Side-chain replacements in a minibinder against an actinomycete DUF1349 protein

The starting design is a helical minibinder of 85 residues with no well-defined position on its target, a DUF1349 domain-containing protein from Actinomycetes. All structures, and the effect of every sequence change, are inferred by computation rather than measured.

Target sequence: MPNRMSWLNEPPSWSDEAGVIRVVTGLKTDFWRRTFYGYVTDNGHFYHRPVTGDFTAEVVVSAGHSALFDQAGLMLRADERTWLKTGLEVTSGAVQLSTVLTRDDSDLSVVPVPEHRDELALRLTRFGSAVCVHRAAPDGTWQLIRLGHLDLPETVDVGVMCCSPERAGLEVMFRDFQIGPPIPRANLE

Starting design: QTGDEIYQELLAAEGPIAEALAKNADKLSYSQLLALVAKFIKKEVQNGDEQAKKNVEELAKAAKEKAEDPDRFKHRMMRILILAQ

This is the structural model for those sequences.
Amino acid sequence: MPNRMSWLNEPPSWSDEAGVIRVVTGLKTDFWRRTFYGYVTDNGHFYHRPVTGDFTAEVVVSAGHSALFDQAGLMLRADERTWLKTGLEVTSGAVQLSTVLTRDDSDLSVVPVPEHRDELALRLTRFGSAVCVHRAAPDGTWQLIRLGHLDLPETVDVGVMCCSPERAGLEVMFRDFQIGPPIPRANLE
Amino acid sequence: QTGDEIYQELLAAEGPIAEALAKNADKLSYSQLLALVAKFIKKEVQNGDEQAKKNVEELAKAAKEKAEDPDRFKHRMMRILILAQ
Repeated sequence: MPNRMSWLNEPPSWSDEAGVIRVVTGLKTDFWRRTFYGYVTDNGHFYHRPVTGDFTAEVVVSAGHSALFDQAGLMLRADERTWLKTGLEVTSGAVQLSTVLTRDDSDLSVVPVPEHRDELALRLTRFGSAVCVHRAAPDGTWQLIRLGHLDLPETVDVGVMCCSPERAGLEVMFRDFQIGPPIPRANLE
Repeated sequence: QTGDEIYQELLAAEGPIAEALAKNADKLSYSQLLALVAKFIKKEVQNGDEQAKKNVEELAKAAKEKAEDPDRFKHRMMRILILAQ
């Protein structure tokens, strides 16, 4: 039972079979706290398990683009005010990798992914209070996207995340989701 | 002609859309109008495209009229602009 996953904000439809997690999102779902806009949204979908200590989580994510701000990727979360989400975010005609780091207020960074076609591999690593995001690059290497800071308890929730802020019915596939020992510190760059 | 077909035509447009939009705005969803804003605002910001700027003005007006919540609409427009950089 140590690998049992559960939902924060269970989606209307989902499955977790044979290494593939499939999700259909609910209506107007997102994770955001206050920054610039002043409002809080915490109804995004997060399929997770508790993890104690340092780790690397990895997944291959794909989602059908159709609506603005559709999101799919990884998340770590201590509570509603303390979390990081990272994933593909589809904008009109373009794909970006968005990372939101939240400590009471959300902090957004974006990186373009102009070569994106079908799927993207992502890593989310914890080293104490340091949190790192990597993406797989076309040349087979891992590219550092974000190094950030969060004051985290020893145990946090870690898993896959998806949102569709402007609609329902985003179809997402996560394959090969796994959580293991953190990547070597020499590989963080 | 369906809303989805009109959406795809406008998404691919390189010129003025005001006439097509005036005829067909009622067939386009709020989400589709926001996606069109995002497409043309990116052309405006990245390429200095003056026709795209005019198209954004028309689309934003149509989207605002369909918005259920004016404050959330303002948030969406700001997010579109930030992500267009």

Each mutant is made from the running best and compared with it, beginning with the starting design.

(1) Binding is evaluated for R79N, which is predicted to hurt it. In helix 5 of the binder, a long, positively charged arginine gives way to a short, neutral amide. Neither version sits reliably on the target, so the loss cannot be traced to a particular contact.

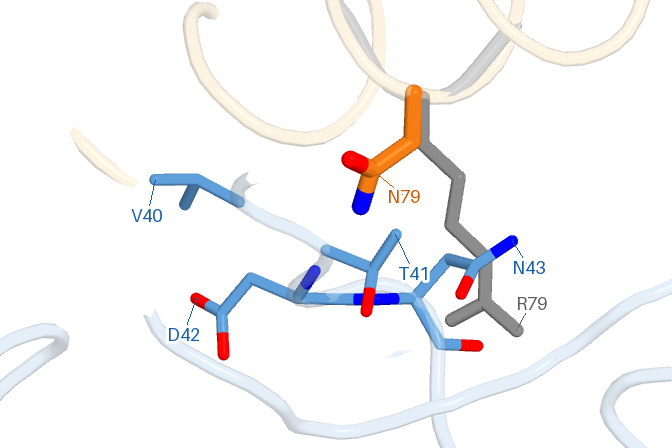
R79N with the old binder laid onto the new pose, showing the old side chain in gray, the new one in orange, and target residues V40, T41, D42 and N43 in blue. These views use one predicted model apiece and draw its polar contacts as dashes; only those that persist from model to model count as bonds in the text.

(2) For the I80F mutant, predicted affinity falls relative to the running best. This neighboring position in helix 5 stays hydrophobic but trades a branched aliphatic side chain for a larger aromatic ring. The binder's placement is uncertain both before and after, and the extra nonpolar surface brings no apparent benefit.

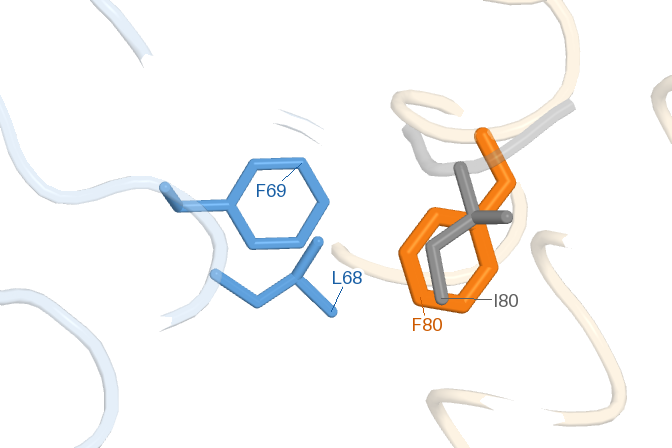
The I80F replacement, with target residues L68 and F69.

(3) Per the model, M78T probably impairs recognition of the target. Threonine is shorter and more polar than methionine, and its branch close to the backbone suits a helix less well. Any of these differences could matter in helix 5, but without a dependable pose they cannot be told apart.

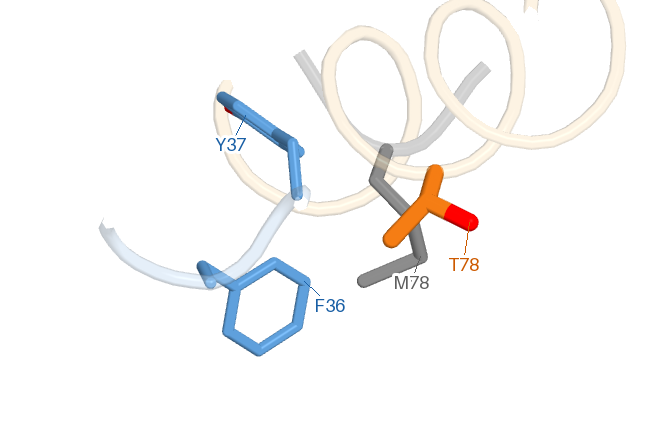
M78T shown alongside F36 and Y37 of the target.

(4) I80E is likely a setback for modelled binding. The replacement puts a negative charge where helix 5 had a purely hydrocarbon side chain. A carboxylate is costly to bury without a partner, although the binding geometry remains too uncertain to say whether that happens here.

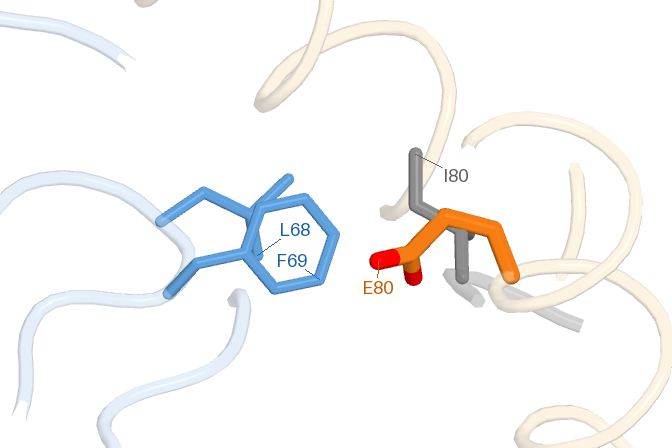
The I80E replacement, with target residues L68 and F69.

(5) The computed verdict on I80T is that it destabilizes binding. Threonine keeps the branched shape of isoleucine but is smaller and carries a hydroxyl, and the pose is again unresolved. Aromatic, acidic and small polar replacements all fare worse, which suggests a preference for a medium-sized aliphatic side chain at binder position 80.

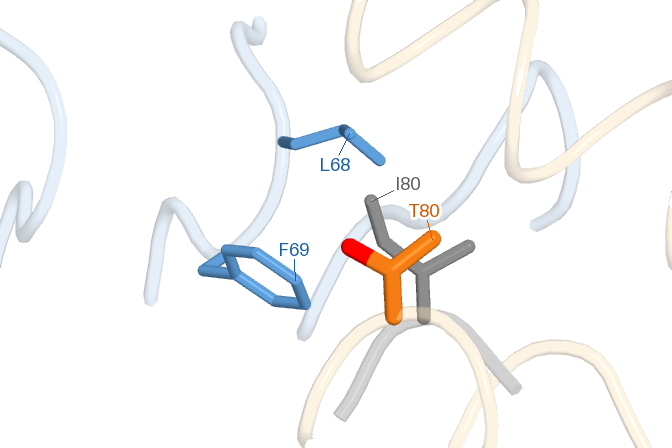
I80T shown with the target's L68 and F69.

(6) Binding is evaluated for R79A, which is expected to weaken it. Alanine favors helices, so poor helix formation is an unlikely common cause for this result and that of R79N. Both replacements remove the reach and charge of arginine, a more plausible link, though there is no trustworthy pose to confirm it.

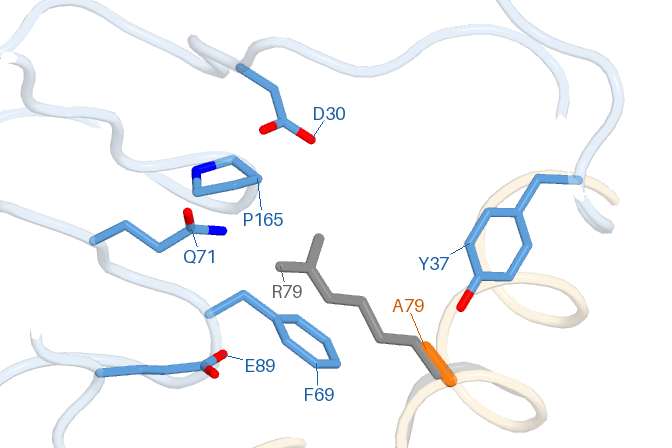
The R79A replacement, with target residues D30, Y37, F69, Q71, E89 and P165.

(7) For the A38T mutant, computed affinity for the target drops below that of the running best. This position lies in helix 3 of the binder, where threonine adds bulk and lowers helix propensity. The binder still finds no settled position, so contacts offer no explanation.

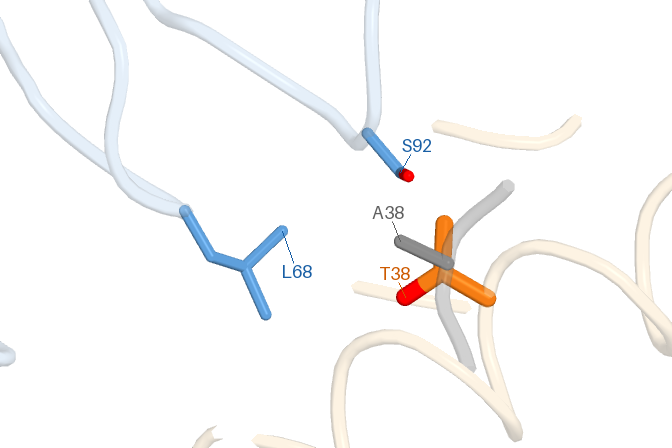
A38T shown alongside L68 and S92 of the target.

(8) According to the model, E68Y probably weakens recognition. An acidic residue in a binder loop becomes a large, neutral aromatic one. The complex is poorly defined with either residue, leaving the cause of the decline open.

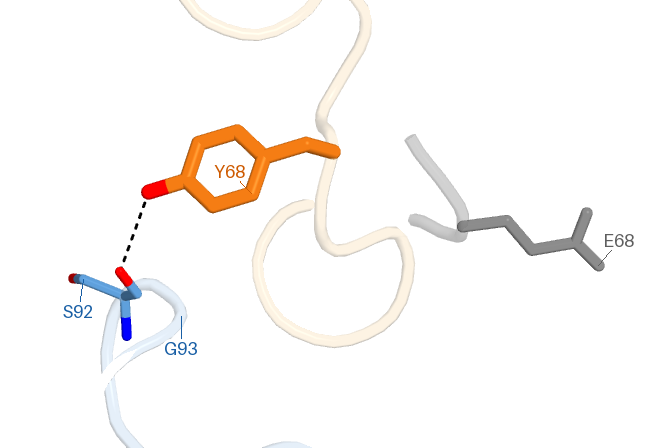
E68Y with the old binder laid onto the new pose, and target residues S92 and G93.

(9) R79L is likely a step backward in predicted binding. Leucine offers a sizeable, helix-friendly hydrophobic side chain, yet it yields no clear pose either. Since asparagine, alanine and leucine all fall short of arginine, its positive charge or its length appears to matter at binder position 79. The starting design remains the running best.

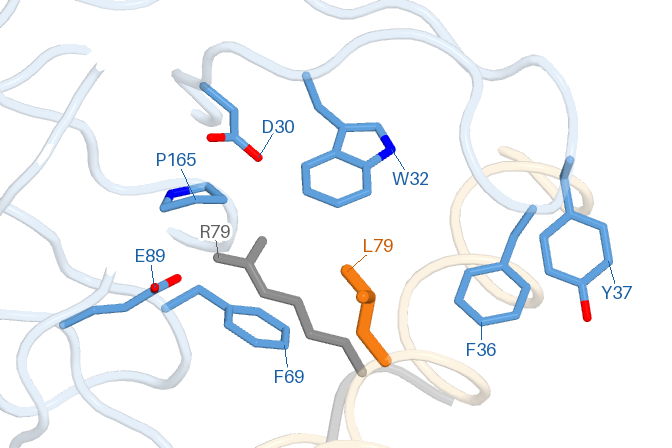
The R79L replacement, with target residues D30, W32, F36, Y37, F69, E89 and P165.

(10) The computed verdict on R76D is that it stabilizes binding. With this charge reversal in helix 5, the previously unplaced binder adopts a defined pose, in which D76 rests against the ring of target F69. The aspartate also lies near target E166, a pairing of like charges that would ordinarily be unfavorable, so its own contacts do not fully explain the gain. One possibility is that the shorter side chain lets the helix settle against F69 where arginine would crowd it. R76D is carried forward in the running best.

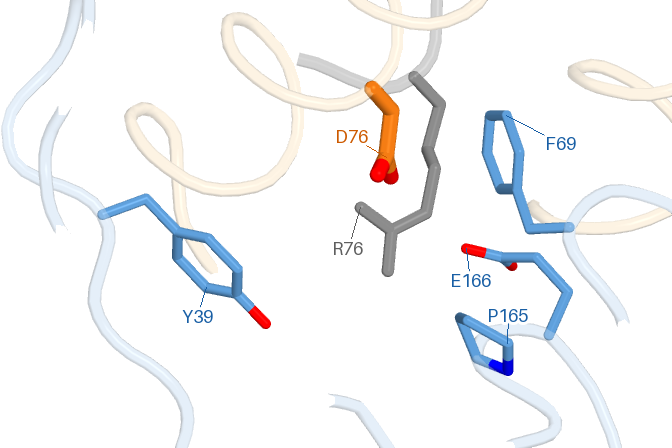
R76D shown with the target's Y39, F69, P165 and E166.

(11) Binding is evaluated for R72K, which is predicted to help it by a large margin. In helix 5, the binder's R72 lies against target Y39, forms a salt bridge with target E166 and donates a hydrogen bond to the backbone of target P165. K72 keeps the packing and the salt bridge but gives up the hydrogen bond, while the adjacent binder residue D71 gains contact with target G38. The compact amine of lysine may satisfy E166 while letting this end of the helix fit more closely to the target's loop, though the contact changes are modest for so large an effect. R72K joins R76D in the running best.

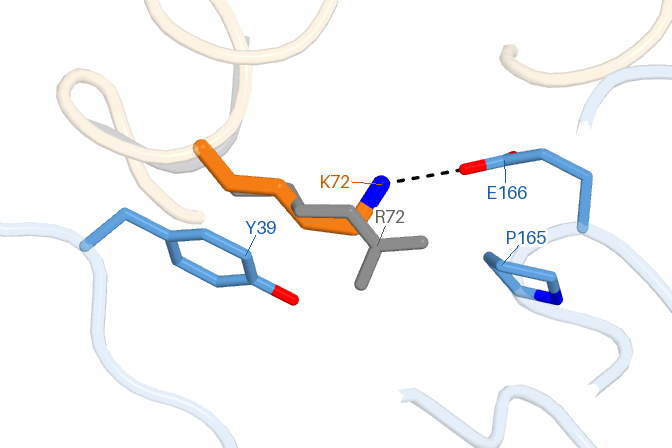
The R72K replacement, with target residues Y39, P165 and E166.

(12) For the Q85V mutant, modelled affinity falls relative to the running best. The binder's last residue lies in a loop and makes no lasting contact with the target as either glutamine or valine. Elsewhere, binder D71 picks up contact with target Y37, so the contacts do not account for the loss. A hydrophobic side chain may simply be less suitable than a polar one at the chain end, and Q85 is retained.

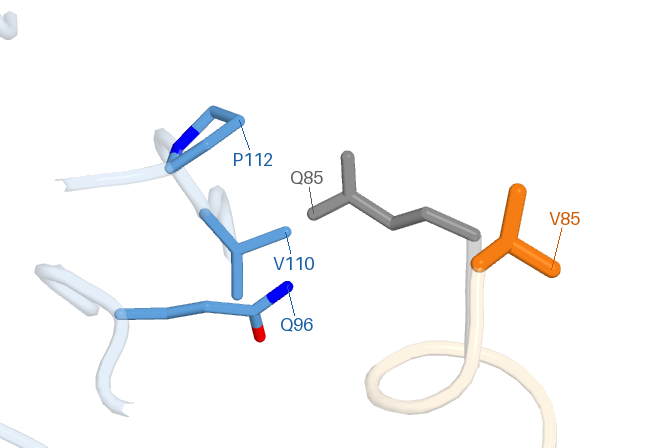
Q85V shown alongside Q96, V110 and P112 of the target.

(13) Per the model, S31H probably impairs recognition of the target. From helix 3, the binder's S31 sits against target E166 and hydrogen bonds to both its backbone and its side chain. Histidine touches target A67 and E166 but makes neither bond. Binder L34 also loses contact with E166, and binder D71 with target G38. The small hydroxyl appears to fit this loop closely, whereas a ring may hold the binder away from it, and S31 stays.

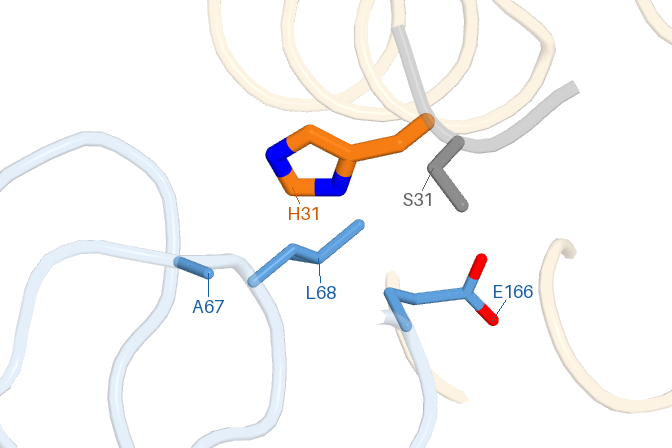
The S31H replacement, with target residues A67, L68 and E166.

(14) Y30T is likely a setback for computed binding. The tyrosine in helix 3 only grazes target E166, and threonine makes no persistent contact with the target. Other positions change too: binder L34 comes away from E166, binder D71 from target G38, and binder R79 is no longer near the like-charged target K85. This spread suggests that the large ring helps maintain the binder's shape or orientation, even though it contributes little direct contact. Y30 is kept.

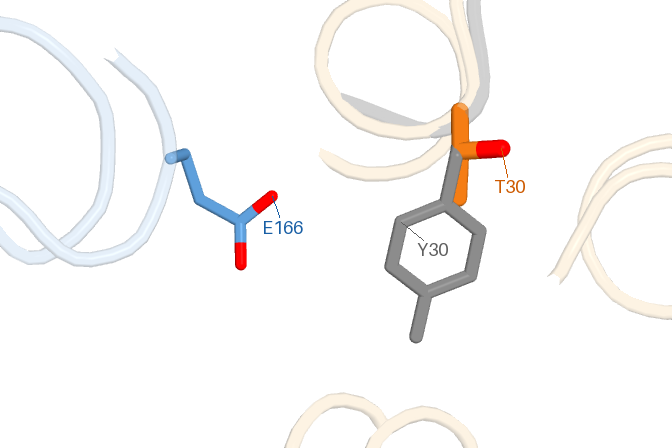
Y30T shown with the target's E166.

(15) The predicted effect of K74G on binding is stabilizing. In helix 5, K74 leans on target Y37, which glycine hardly reaches, and binder M78 also loses its contact with that tyrosine. The gain thus comes with less packing and with a residue that usually weakens helices, so the contacts do not explain it. Removal of the lysine's positive charge is one possible cause. K74G is carried forward with R72K and R76D.

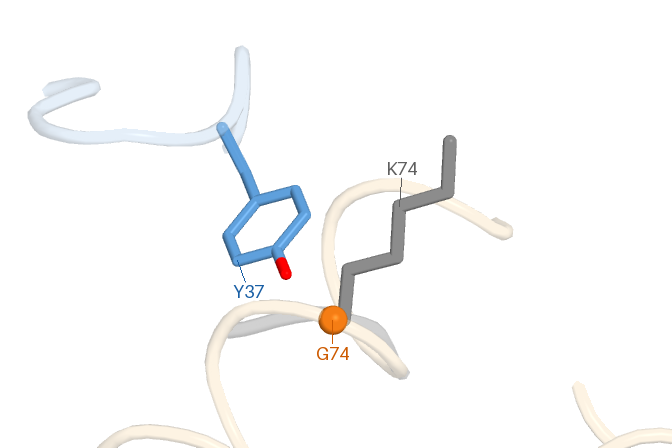
The K74G replacement, with target residue Y37.

(16) Binding is evaluated for G74M, which is predicted neither to help nor to hurt it appreciably. Where glycine makes only glancing contact, methionine lies against target Y37, and binder M78 regains its contact there as well. A long neutral side chain therefore does about as well as none. This argues against bulk as the drawback of lysine and points toward its charge, while suggesting that packing on Y37 adds little. The running best keeps G74.

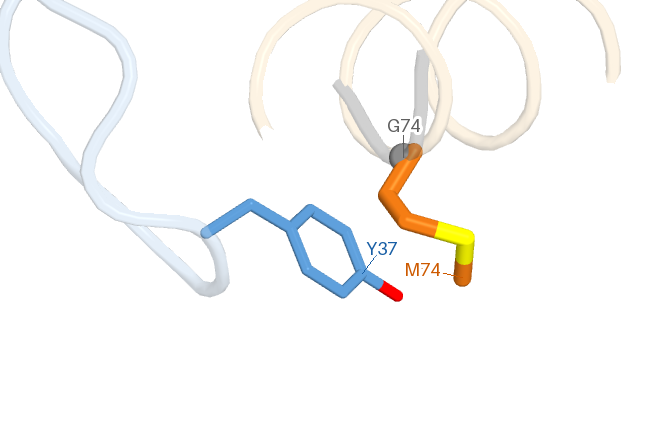
G74M shown alongside Y37 of the target.

(17) For the D76H mutant, expected affinity falls relative to the running best. Histidine preserves the contact with target F69 and exchanges the like-charge pairing with target E166 for a hydrogen bond. However, binder K72 loses its salt bridge to that same glutamate. Histidine may compete with the lysine for E166, so that a locally attractive bond displaces a more useful one. Arginine at position 76 could interfere in a similar way, and both are bulkier than aspartate, which is retained.

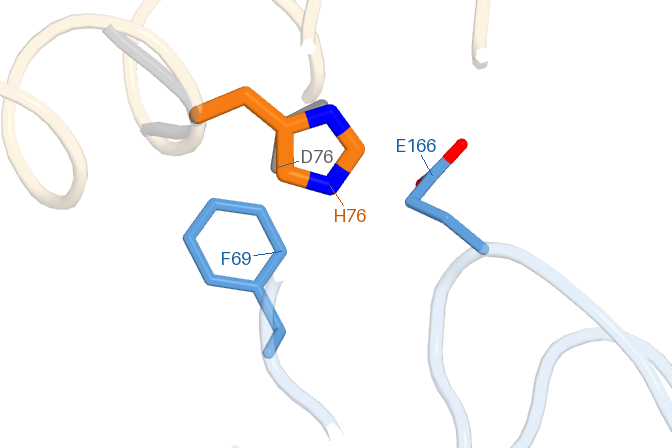
The D76H replacement, with target residues F69 and E166.

The best design overall carries R72K, K74G and R76D. Its predicted binding is far better than that of the starting design, and its interface is modelled with confidence.

Final design: QTGDEIYQELLAAEGPIAEALAKNADKLSYSQLLALVAKFIKKEVQNGDEQAKKNVEELAKAAKEKAEDPDKFGHDMMRILILAQ

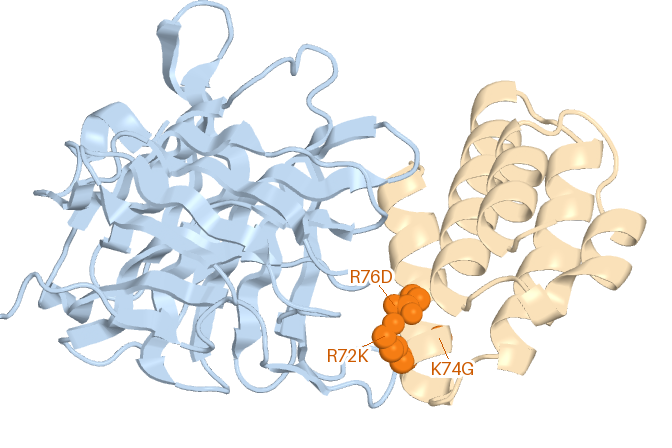
The whole final complex, with the target in pale blue, the binder in pale orange and the side chains that differ from the start as orange spheres.

Against this target, the predictions favor a helix that lays hydrophobic side chains across the aromatic and aliphatic residues of the strands and adjoining loops. In the binder's helix 5, M78 meets target W32 and F36, I80 meets L68 and F69, and I82 meets L108 and V110. Binder L83 covers target F69, E89, T91 and V110, and its backbone hydrogen bonds to target Q96. Binder R79 adds a long, positive side chain that rests on target F69 and forms salt bridges with target D30 and E89, despite the nearby K85. Every replacement tried at binder positions 78 to 80 is unfavorable, which fits these roles, although all were made before the binder had a defined pose.

At the loops, the predictions favor closely fitted polar groups. Binder D71 hydrogen bonds to the backbone of target G38, binder H75 hydrogen bonds to target W32, and both lie against target Y39. Target E166 is best served, among the residues tried, by a lysine at binder position 72 and a small hydroxyl at position 31, with binder L34 packed alongside. A short aspartate is preferred at binder position 76, an uncharged residue at 74, and tyrosine over threonine at 30.

The predictions count against removing the binder's arginine at 79, making 78 or 80 polar, enlarging 80 to an aromatic ring, or ending the chain with valine. They also disfavor bulkier side chains at 31 and 76, where a new contact can come at the expense of the hydrogen bonds and salt bridge already made with target E166.